User: The target is a SpoIIE family protein phosphatase from a Gemmatimonadota bacterium.
Target sequence: MSPGDRLIFCSDGIVEATDTTDDLFGFERTATAILDGCRQNLSAADLIEHLFARLKGFTGDVSQGDDQTVVVVNVEP
Starting nanobody, numbered sequentially: QVQLQESGGGLVQAGGSLRLSCAASGTSSILINAGWYRQAPGKEREFVATISYSGSTDYADSVKGRFTISRDNAKNTVYLQMNSLKPEDTAVYYCAVVILQRGPPPLLLLYWGQGTQVTVSS

A model of the two together, with the target as the first chain:
Amino acid sequence: MSPGDRLIFCSDGIVEATDTTDDLFGFERTATAILDGCRQNLSAADLIEHLFARLKGFTGDVSQGDDQTVVVVNVEP
Amino acid sequence: QVQLQESGGGLVQAGGSLRLSCAASGTSSILINAGWYRQAPGKEREFVATISYSGSTDYADSVKGRFTISRDNAKNTVYLQMNSLKPEDTAVYYCAVVILQRGPPPLLLLYWGQGTQVTVSS
């Protein structure tokens, strides 16, 4: 790992979150959000907020069964 | 341990073409999404293109119709075909990849390439 690289830990509640059609958020949507964070040069904290905003947009009002936890670790110089 | 090898940059005349490659090696993990970003001197790094695991693509307006992102999952490689190059495309181009490393817990890793120079002369 080099400066600028990141580790993103996502609980099952993130990738297994469902929308109104029982589709899963999944790793692909999570990775899309991570790269969108790169467009905006987001900090680790702002990336977390961005991920939860995308997750909320995906799930809408659908209740989720598991806790949703994200940890972002920056690789620092 | 993932290593990224960027290649395909160089000097080209306006109107020309280049193909960038970004190969991920040294991993048993899955490359989920990838993208290309560029930074010209004195400017912020800007988005160029992304490709998802399922093949969905997105492009910056400034490159639409001229650049094409693609991937070869068997080679763990992402490409950027750059046609109709303009002097304003001159920049260092960086690939960024999101890798899934399975385990308890699953881990997503964002890696950046070292950058490859593209110079377009008028």
């Amino acid at each position: 790992m080099s400066p600028g690289d990141r580790l993103i830990f996502c609980s099952d509640g993130i990738v297994e979150a469902t929308d109104t059609t029982d589709d899963l958020f999944g790793f692909e949507r999570t990775a899309t959000a991570i790269l969108d964070g790169c467009r905006q040069n987001l900090s680790a904290a702002d990336l977390i907020e961005h991920l939860f905003a995308r997750l909320k947009g995906f799930t809408g009002d659908v209740s989720q069964g598991d806790d949703q936890t994200v940890v972002v670790v920056n690789v620092e110089p | 341990q993932v290593q990224l090898q960027e290649s395909g940059g160089g000097l080209v005349q306006a109107g020309g073409s280049l193909r960038l490659s970004c190969a991920a090696s040294g991993t048993s993990s899955i490359l989920i999404n990838a993208g290309w970003y560029r930074q010209a001197p004195g400017k912020e790094r800007e988005f160029v293109a992304t490709i998802s695991y399922s093949g969905s693509t997105d492009y910056a307006d400034s490159v639409k119709g001229r650049f094409t992102i693609s991937r070869d999952n068997a080679k763990n490689t992402v490409y950027l075909q750059m046609n109709s190059l303009k002097p304003e495309d001159t920049a260092v181009y960086y690939c960024a990849v999101v890798i899934l490393q399975r385990g308890p817990p699953p881990l997503l890793l964002l890696y950046w390439g070292q950058g490859t120079q593209v110079t377009v002369s008028s």

Advisor: All structures here are modeled, so every effect on binding is a prediction rather than a measurement.

User: Relative to the starting nanobody, our baseline, would D58K/L110M be expected to raise or lower binding?

Advisor: Lower it, most likely, and by a lot. In CDR2, D58 forms a salt bridge with target R39, which the positively charged lysine cannot keep. In CDR3, M110 retains leucine's contacts with target R6, I34 and C38, though binder Y37 and W112 lose their packing against C38. The charge reversal is a plausible cause, but the two mutations aren't separated.

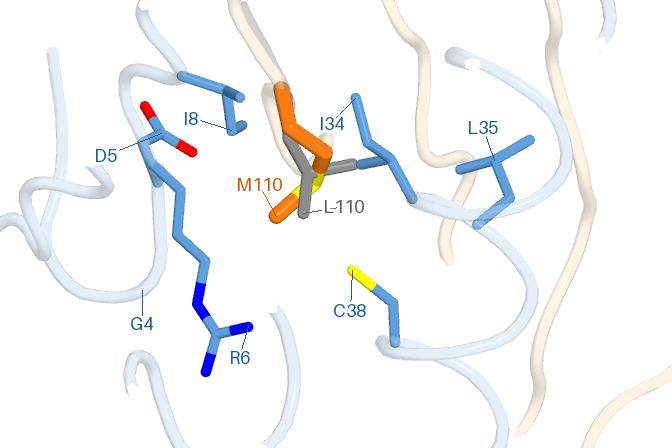
L110M beside target R6, I34 and C38, with the old side chain gray, the new one orange and target residues blue. In every panel, a dashed line is a polar contact in that particular model; the text counts only contacts that most of the models share.

User: Evaluate how N33Y/D58Q compares with the baseline.

Advisor: It probably underperforms badly. N33, in CDR1, sits against target A31 and L35 and hydrogen-bonds to T32. Tyrosine may be too large there, and a neutral Q58 cannot form the salt bridge. The variant has no reliable modeled pose, so both explanations are inferences.

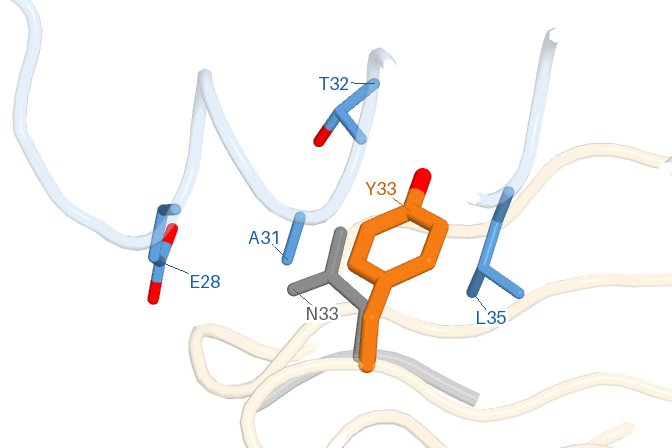
N33Y with target A31, T32 and L35.

User: Is N33W/R102P expected to be affinity-enhancing or affinity-reducing?

Advisor: Expected to be strongly reducing, again without a trustworthy pose. R102 only grazes target F27, but proline could constrain CDR3. Tryptophan, like tyrosine, may crowd the helix that N33 lies against.

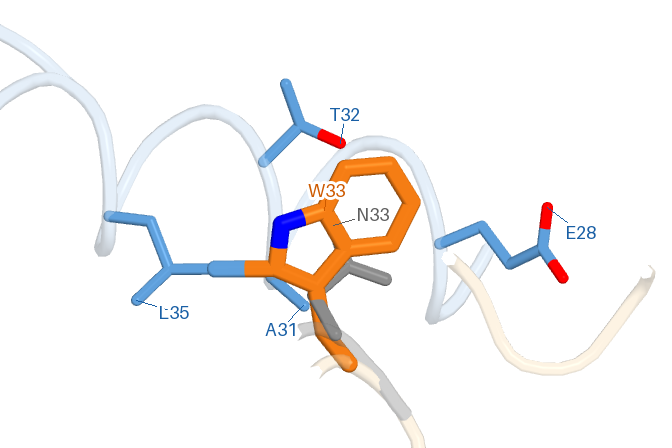
N33W with target A31, T32 and L35.

User: Is V98F/Y111H predicted to be a stronger binder than the baseline?

Advisor: No, it is predicted to be much weaker. In CDR3, V98 nestles among target A31, I34 and L35, while Y111 rests on target M1. Phenylalanine may overfill valine's space, but with no dependable pose the cause stays uncertain.

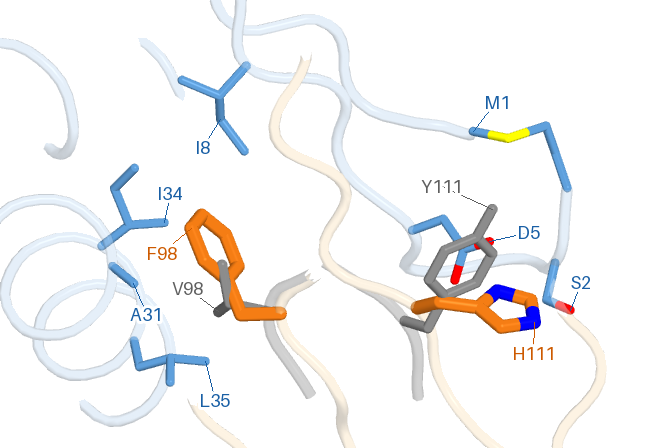
V98F/Y111H with target M1, A31, I34 and L35.

User: Would Y53Q be expected to raise or lower binding?

Advisor: Raise it, most likely. This CDR2 position lies against target E28 with either side chain, and binder L109 gains contact with target M1. A flexible, polar glutamine may suit the charged surface better than a ring, though the contacts reveal little. Y53Q joins the baseline.

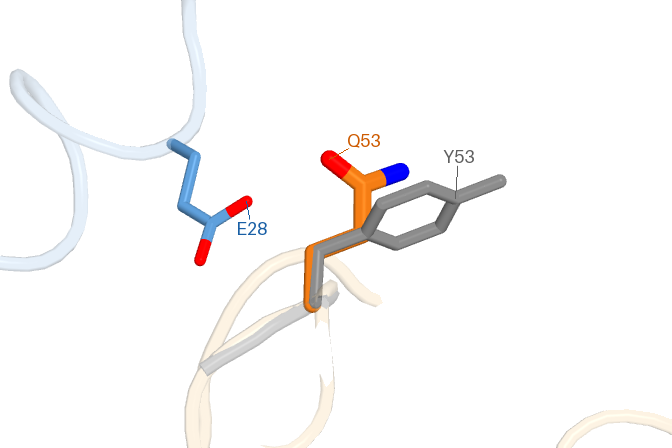
Y53Q beside target E28.

User: How does N33D/S52D compare with that baseline?

Advisor: It probably falls far short. D33 keeps asparagine's contacts, but D52 loses serine's hydrogen bond and packing with target E28. Binder S54 also loses its hydrogen bonds to E28, and T50 slips off target L35. Repulsion from added negative charge near E28 is a reasonable inference.

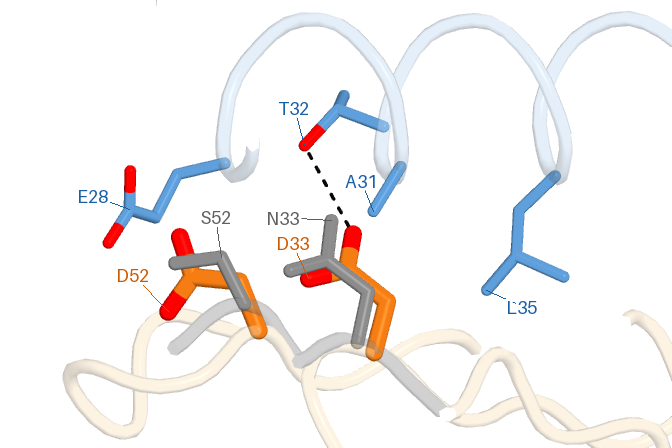
N33D/S52D with target E28, A31, T32 and L35.

User: Is P106N/Y111M predicted to enhance or reduce affinity?

Advisor: It is expected to enhance it. N106 keeps proline's contact with target F27 and adds a backbone hydrogen bond with C10 and a hydrogen bond to D12. Unlike proline, asparagine has a backbone NH, which may extend CDR3's pairing with the target strand. M111 touches target D5 as well as M1. Although binder T50 loses contact with target L35, and binder L108 with F27, both mutations enter the baseline.

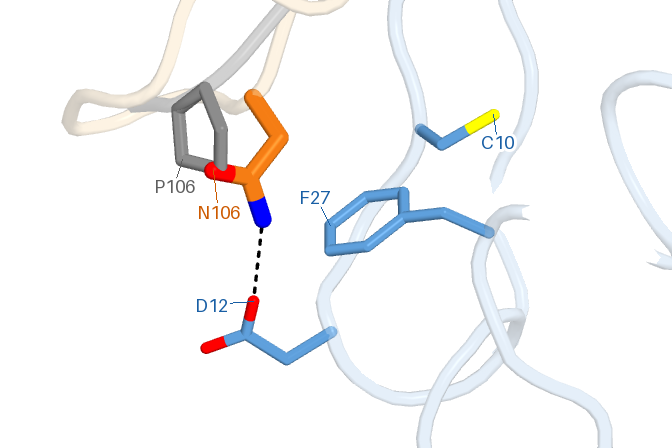
P106N with target C10, D12 and F27.

User: Is I32F/N106L expected to bind more strongly than the baseline?

Advisor: No, it is predicted to be far weaker. L106 keeps the backbone bond and lies against target C10, V15 and F27, but cannot hydrogen-bond to D12. In CDR1, F32 retains target F27 but loses A31, and binder Q53 leaves target E28. The added hydrophobic contact apparently doesn't offset these losses.

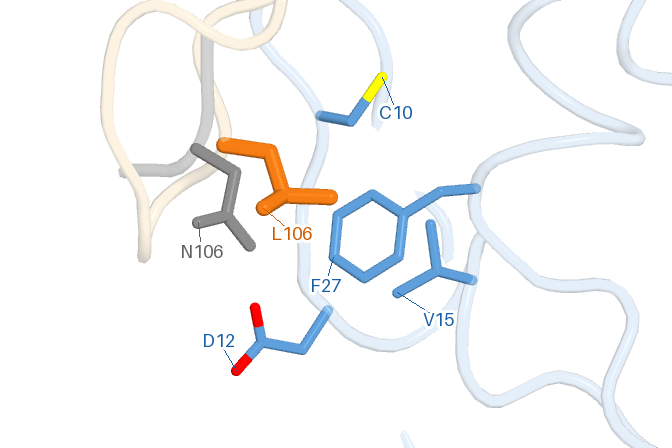
N106L with target C10, D12, V15 and F27.

User: Is I32L/L108V predicted to raise or lower binding?

Advisor: Lower it, most likely. L32 preserves isoleucine's contacts. V108 still pairs with the backbone of target I8, but touches F27 instead of T30 and I34, and binder N106 loses its bonds to target C10 and D12. Valine may be too short to anchor CDR3 against the helix.

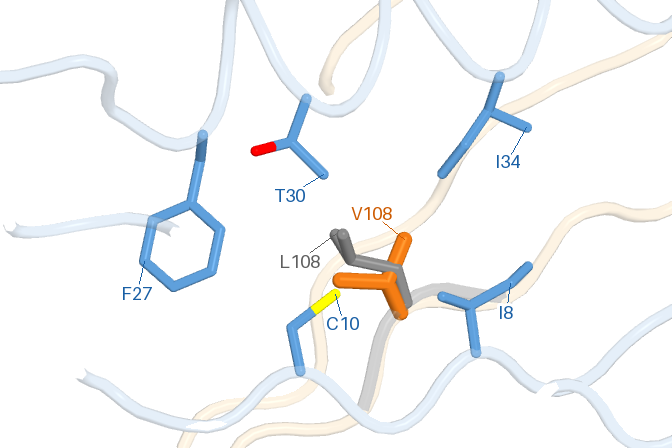
L108V with target I8, F27, T30 and I34.

User: Evaluate A96D/L110F against the baseline.

Advisor: It probably underperforms. At the base of CDR3, A96 scarcely reaches target L35, whereas D96 forms a salt bridge with R39. Binder T50 also gains a bond to R39. However, F110 trades target I34 for L35, framework Y37 loses target L35 and C38, and framework R45 loses its bond to target N41. The new salt bridge seems not to compensate for the rearrangement.

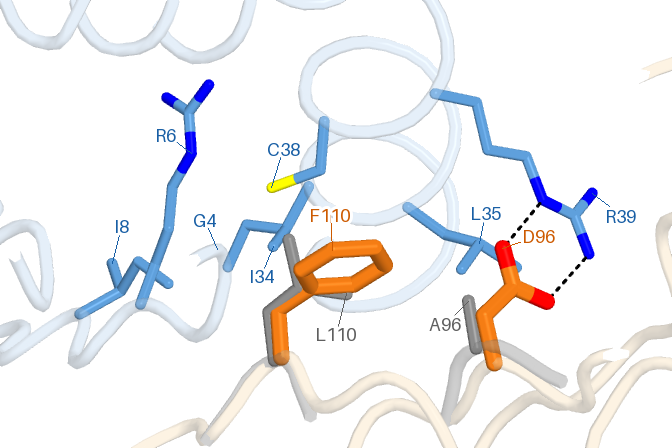
A96D/L110F with target I34, L35, C38 and R39.

User: Is S54G/L100R expected to enhance or reduce affinity?

Advisor: Expected to do neither, so the baseline stays. G54 loses serine's side-chain hydrogen bond to target E28 but keeps the backbone one. In CDR3, R100 leans on target F27 as leucine does, plausibly through its aliphatic stem. Added contacts from binder N106 to target C10 and binder L108 to F27 may balance the loss.

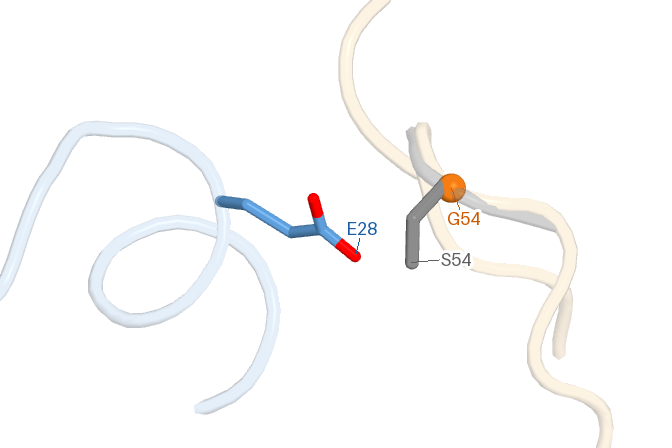
S54G beside target E28.

User: Is A34V/L108R expected to be stronger than the baseline?

Advisor: No, it is predicted to be much weaker, and no convincing pose emerges. Arginine would bring a charge to where L108 meets target T30 and I34, a likely poor fit. A34, in CDR1, only brushes target L35, but enlarging it could also contribute.

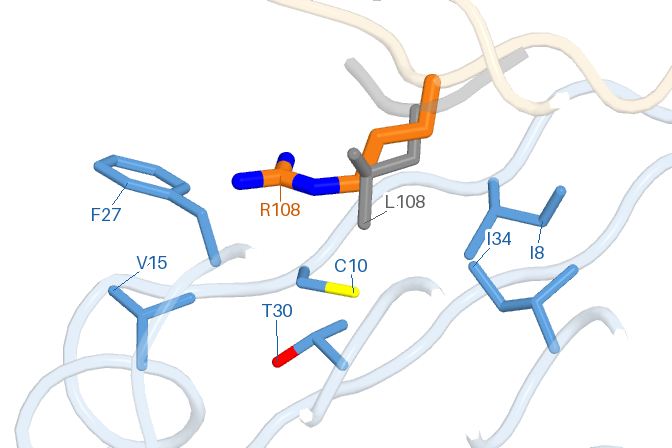
L108R with target I8, T30 and I34.

User: Would Q53K/L110K be expected to raise or lower binding?

Advisor: Lower it, most likely. Despite its opposite charge, K53 hardly reaches target E28. K110 keeps the backbone bond with target R6 but stops packing against it, placing a charged side chain among I34, L35 and C38, which is probably unfavorable. Binder Y37 shifts its hydrogen bond from target L35 to R39, and binder R45 releases target N41.

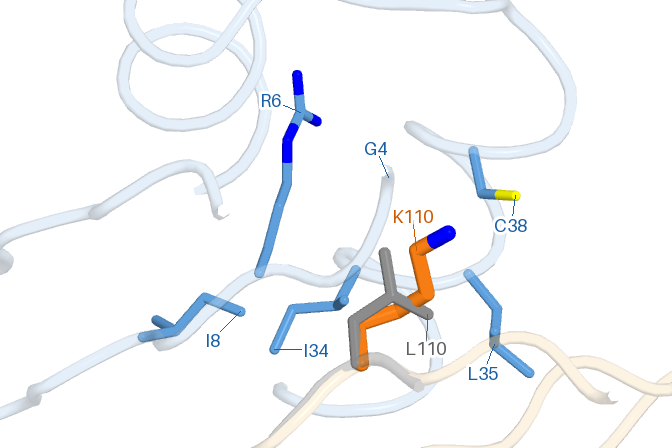
L110K with target R6, I34, L35 and C38.

User: How does Q53Y/M111Y compare with the baseline?

Advisor: It probably does worse. Both starting tyrosines return while N106 stays. Y53 still touches target E28, and Y111 keeps target M1 but loses D5. Since Y53Q is favorable alone, reversing it may explain the drop, leaving methionine's own contribution unresolved.

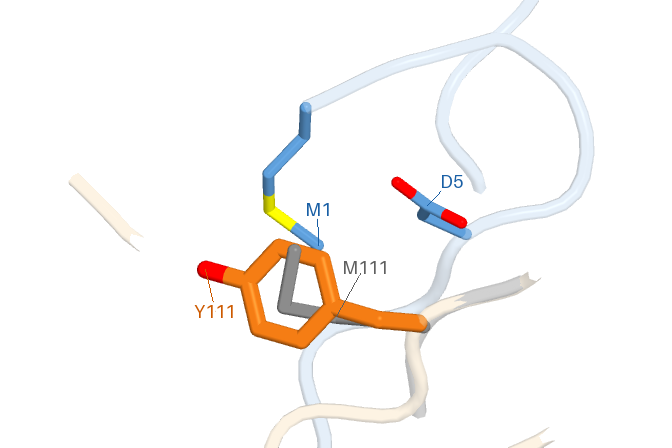
M111Y with target M1 and D5.

User: Is S52T predicted to enhance or reduce affinity?

Advisor: Neither is expected. Threonine keeps a hydroxyl, along with the hydrogen bond and packing against target E28. Its extra methyl appears tolerated without adding anything, so S52 stays.

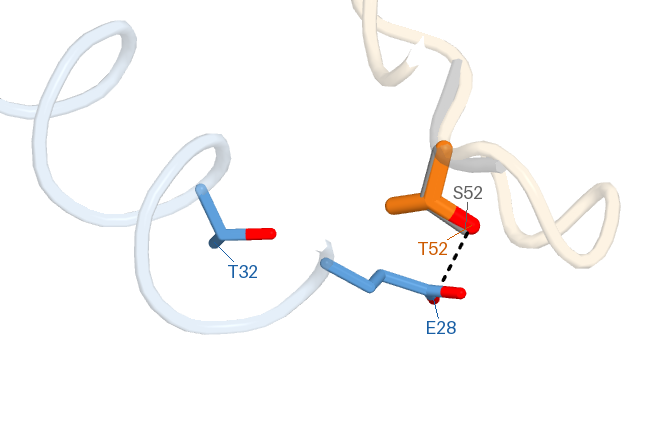
S52T with target E28 and T32.

User: Is I30E/A96V expected to be a stronger binder than the baseline?

Advisor: Yes, it is predicted to be stronger. V96 settles against target L35, which alanine hardly reaches, plausibly filling a small hydrophobic gap. Position 30, in CDR1, makes no lasting target contact with either residue, though an indirect effect is possible. Binder Y37 moves its hydrogen bond from the backbone of target L35 to that of R39, and binder R45 loses target N41. Both mutations join the baseline.

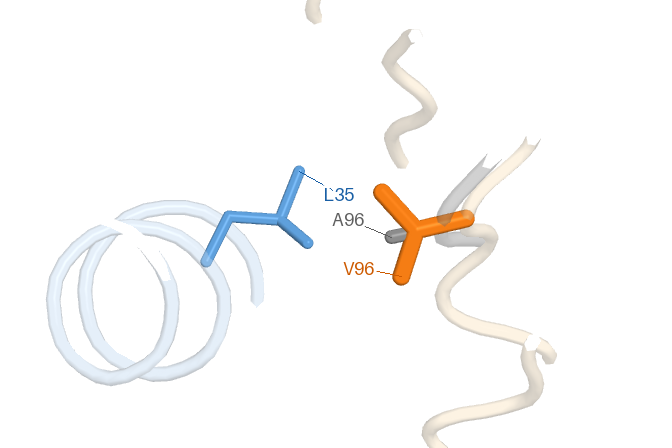
A96V beside target L35.

User: Is A34V/M111F predicted to raise or lower binding?

Advisor: Lower it sharply, most likely. V34 still only skims target L35, and F111 keeps target M1 and D5. Despite small gains elsewhere, binder I32, Q53 and V98 lose target F27, E28 and I34, respectively. Both variants with A34V fare very poorly, so valine may disturb the nanobody's own packing, but it never appears alone.

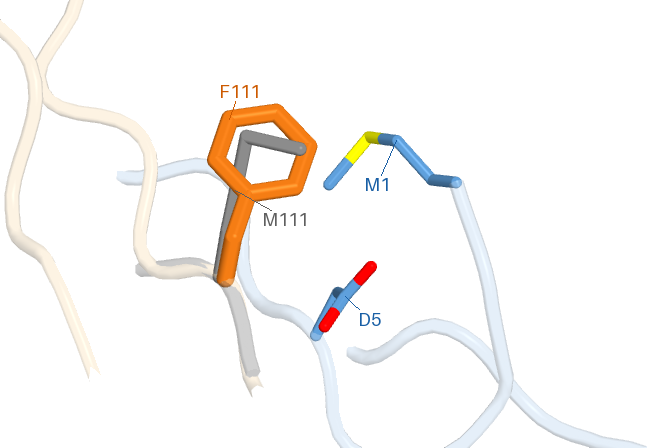
M111F with target M1 and D5.

User: Evaluate T50V/L108I against the baseline.

Advisor: It probably underperforms. Position 50, in CDR2, remains at the fringe of target L35. I108 keeps the backbone bond with target I8 but loses T30 and I34, while binder V98 loses target I34 and binder W112 loses target C38. As with valine, branching close to the backbone may deny position 108 leucine's reach.

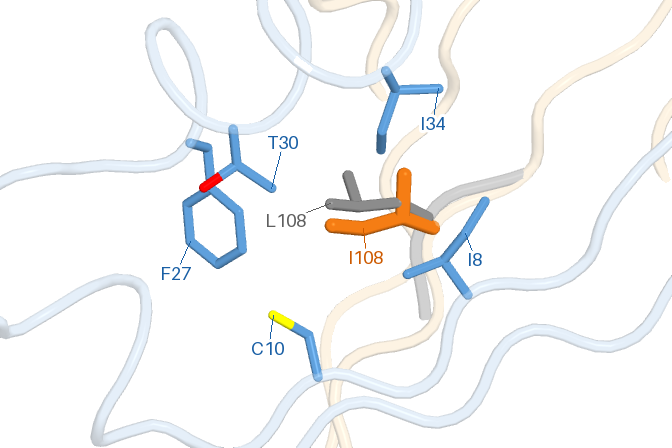
L108I with target I8, T30 and I34.

User: Is Q53N/V98I expected to enhance or reduce affinity?

Advisor: Expected to do neither. N53 still touches target E28, and I98 still fits against target A31, I34 and L35, so these conservative changes seem tolerated. Binder I32 loses target F27 and binder L110 loses its packing against target R6, with little apparent cost. The baseline stays.

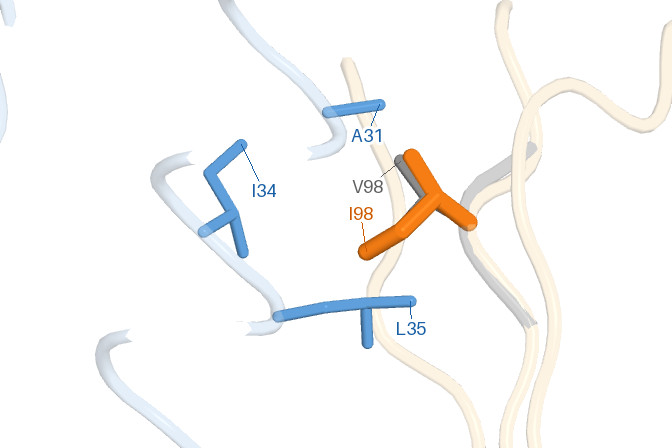
V98I with target A31, I34 and L35.

User: Which design comes out best, and what does this target want from a binder?

Advisor: The best carries I30E/Y53Q/A96V/P106N/Y111M. It has a confidently modeled interface and is predicted to bind far better than the starting nanobody.
Final sequence: QVQLQESGGGLVQAGGSLRLSCAASGTSSELINAGWYRQAPGKEREFVATISQSGSTDYADSVKGRFTISRDNAKNTVYLQMNSLKPEDTAVYYCVVVILQRGPPNLLLLMWGQGTQVTVSS

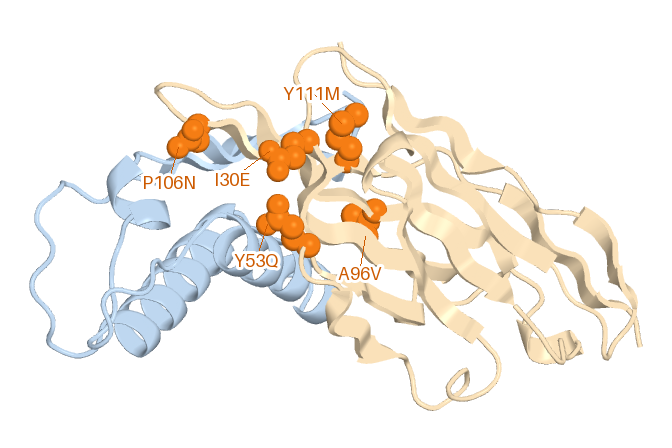
The whole final complex, with the target pale blue, the binder pale orange and side chains that differ from the start as orange spheres.

The predictions favor a CDR3 that pairs with the target's strand, with binder positions 106, 108 and 110 making backbone bonds to target C10, I8 and R6, and framework W112 bonding to target G4 and D5. Asparagine at 106 also reaches target D12, leucines at 108 and 110 lie against the helix around target I34, and methionine suits 111.

Along that helix, they favor modest aliphatic side chains, with valine at 96 and valine or isoleucine at 98, and small residues at 33 and 34, namely asparagine and alanine. Near target E28, they favor a hydroxyl at binder position 52 and a neutral amide at 53. Binder D58 complements target R39.

They argue against aromatic bulk at binder positions 33 and 98, negative charge at 52, losing the acid at 58, positive charge at 108 or 110, and valine or isoleucine at 108. These cautions come from paired mutations, so each position's individual role remains an inference.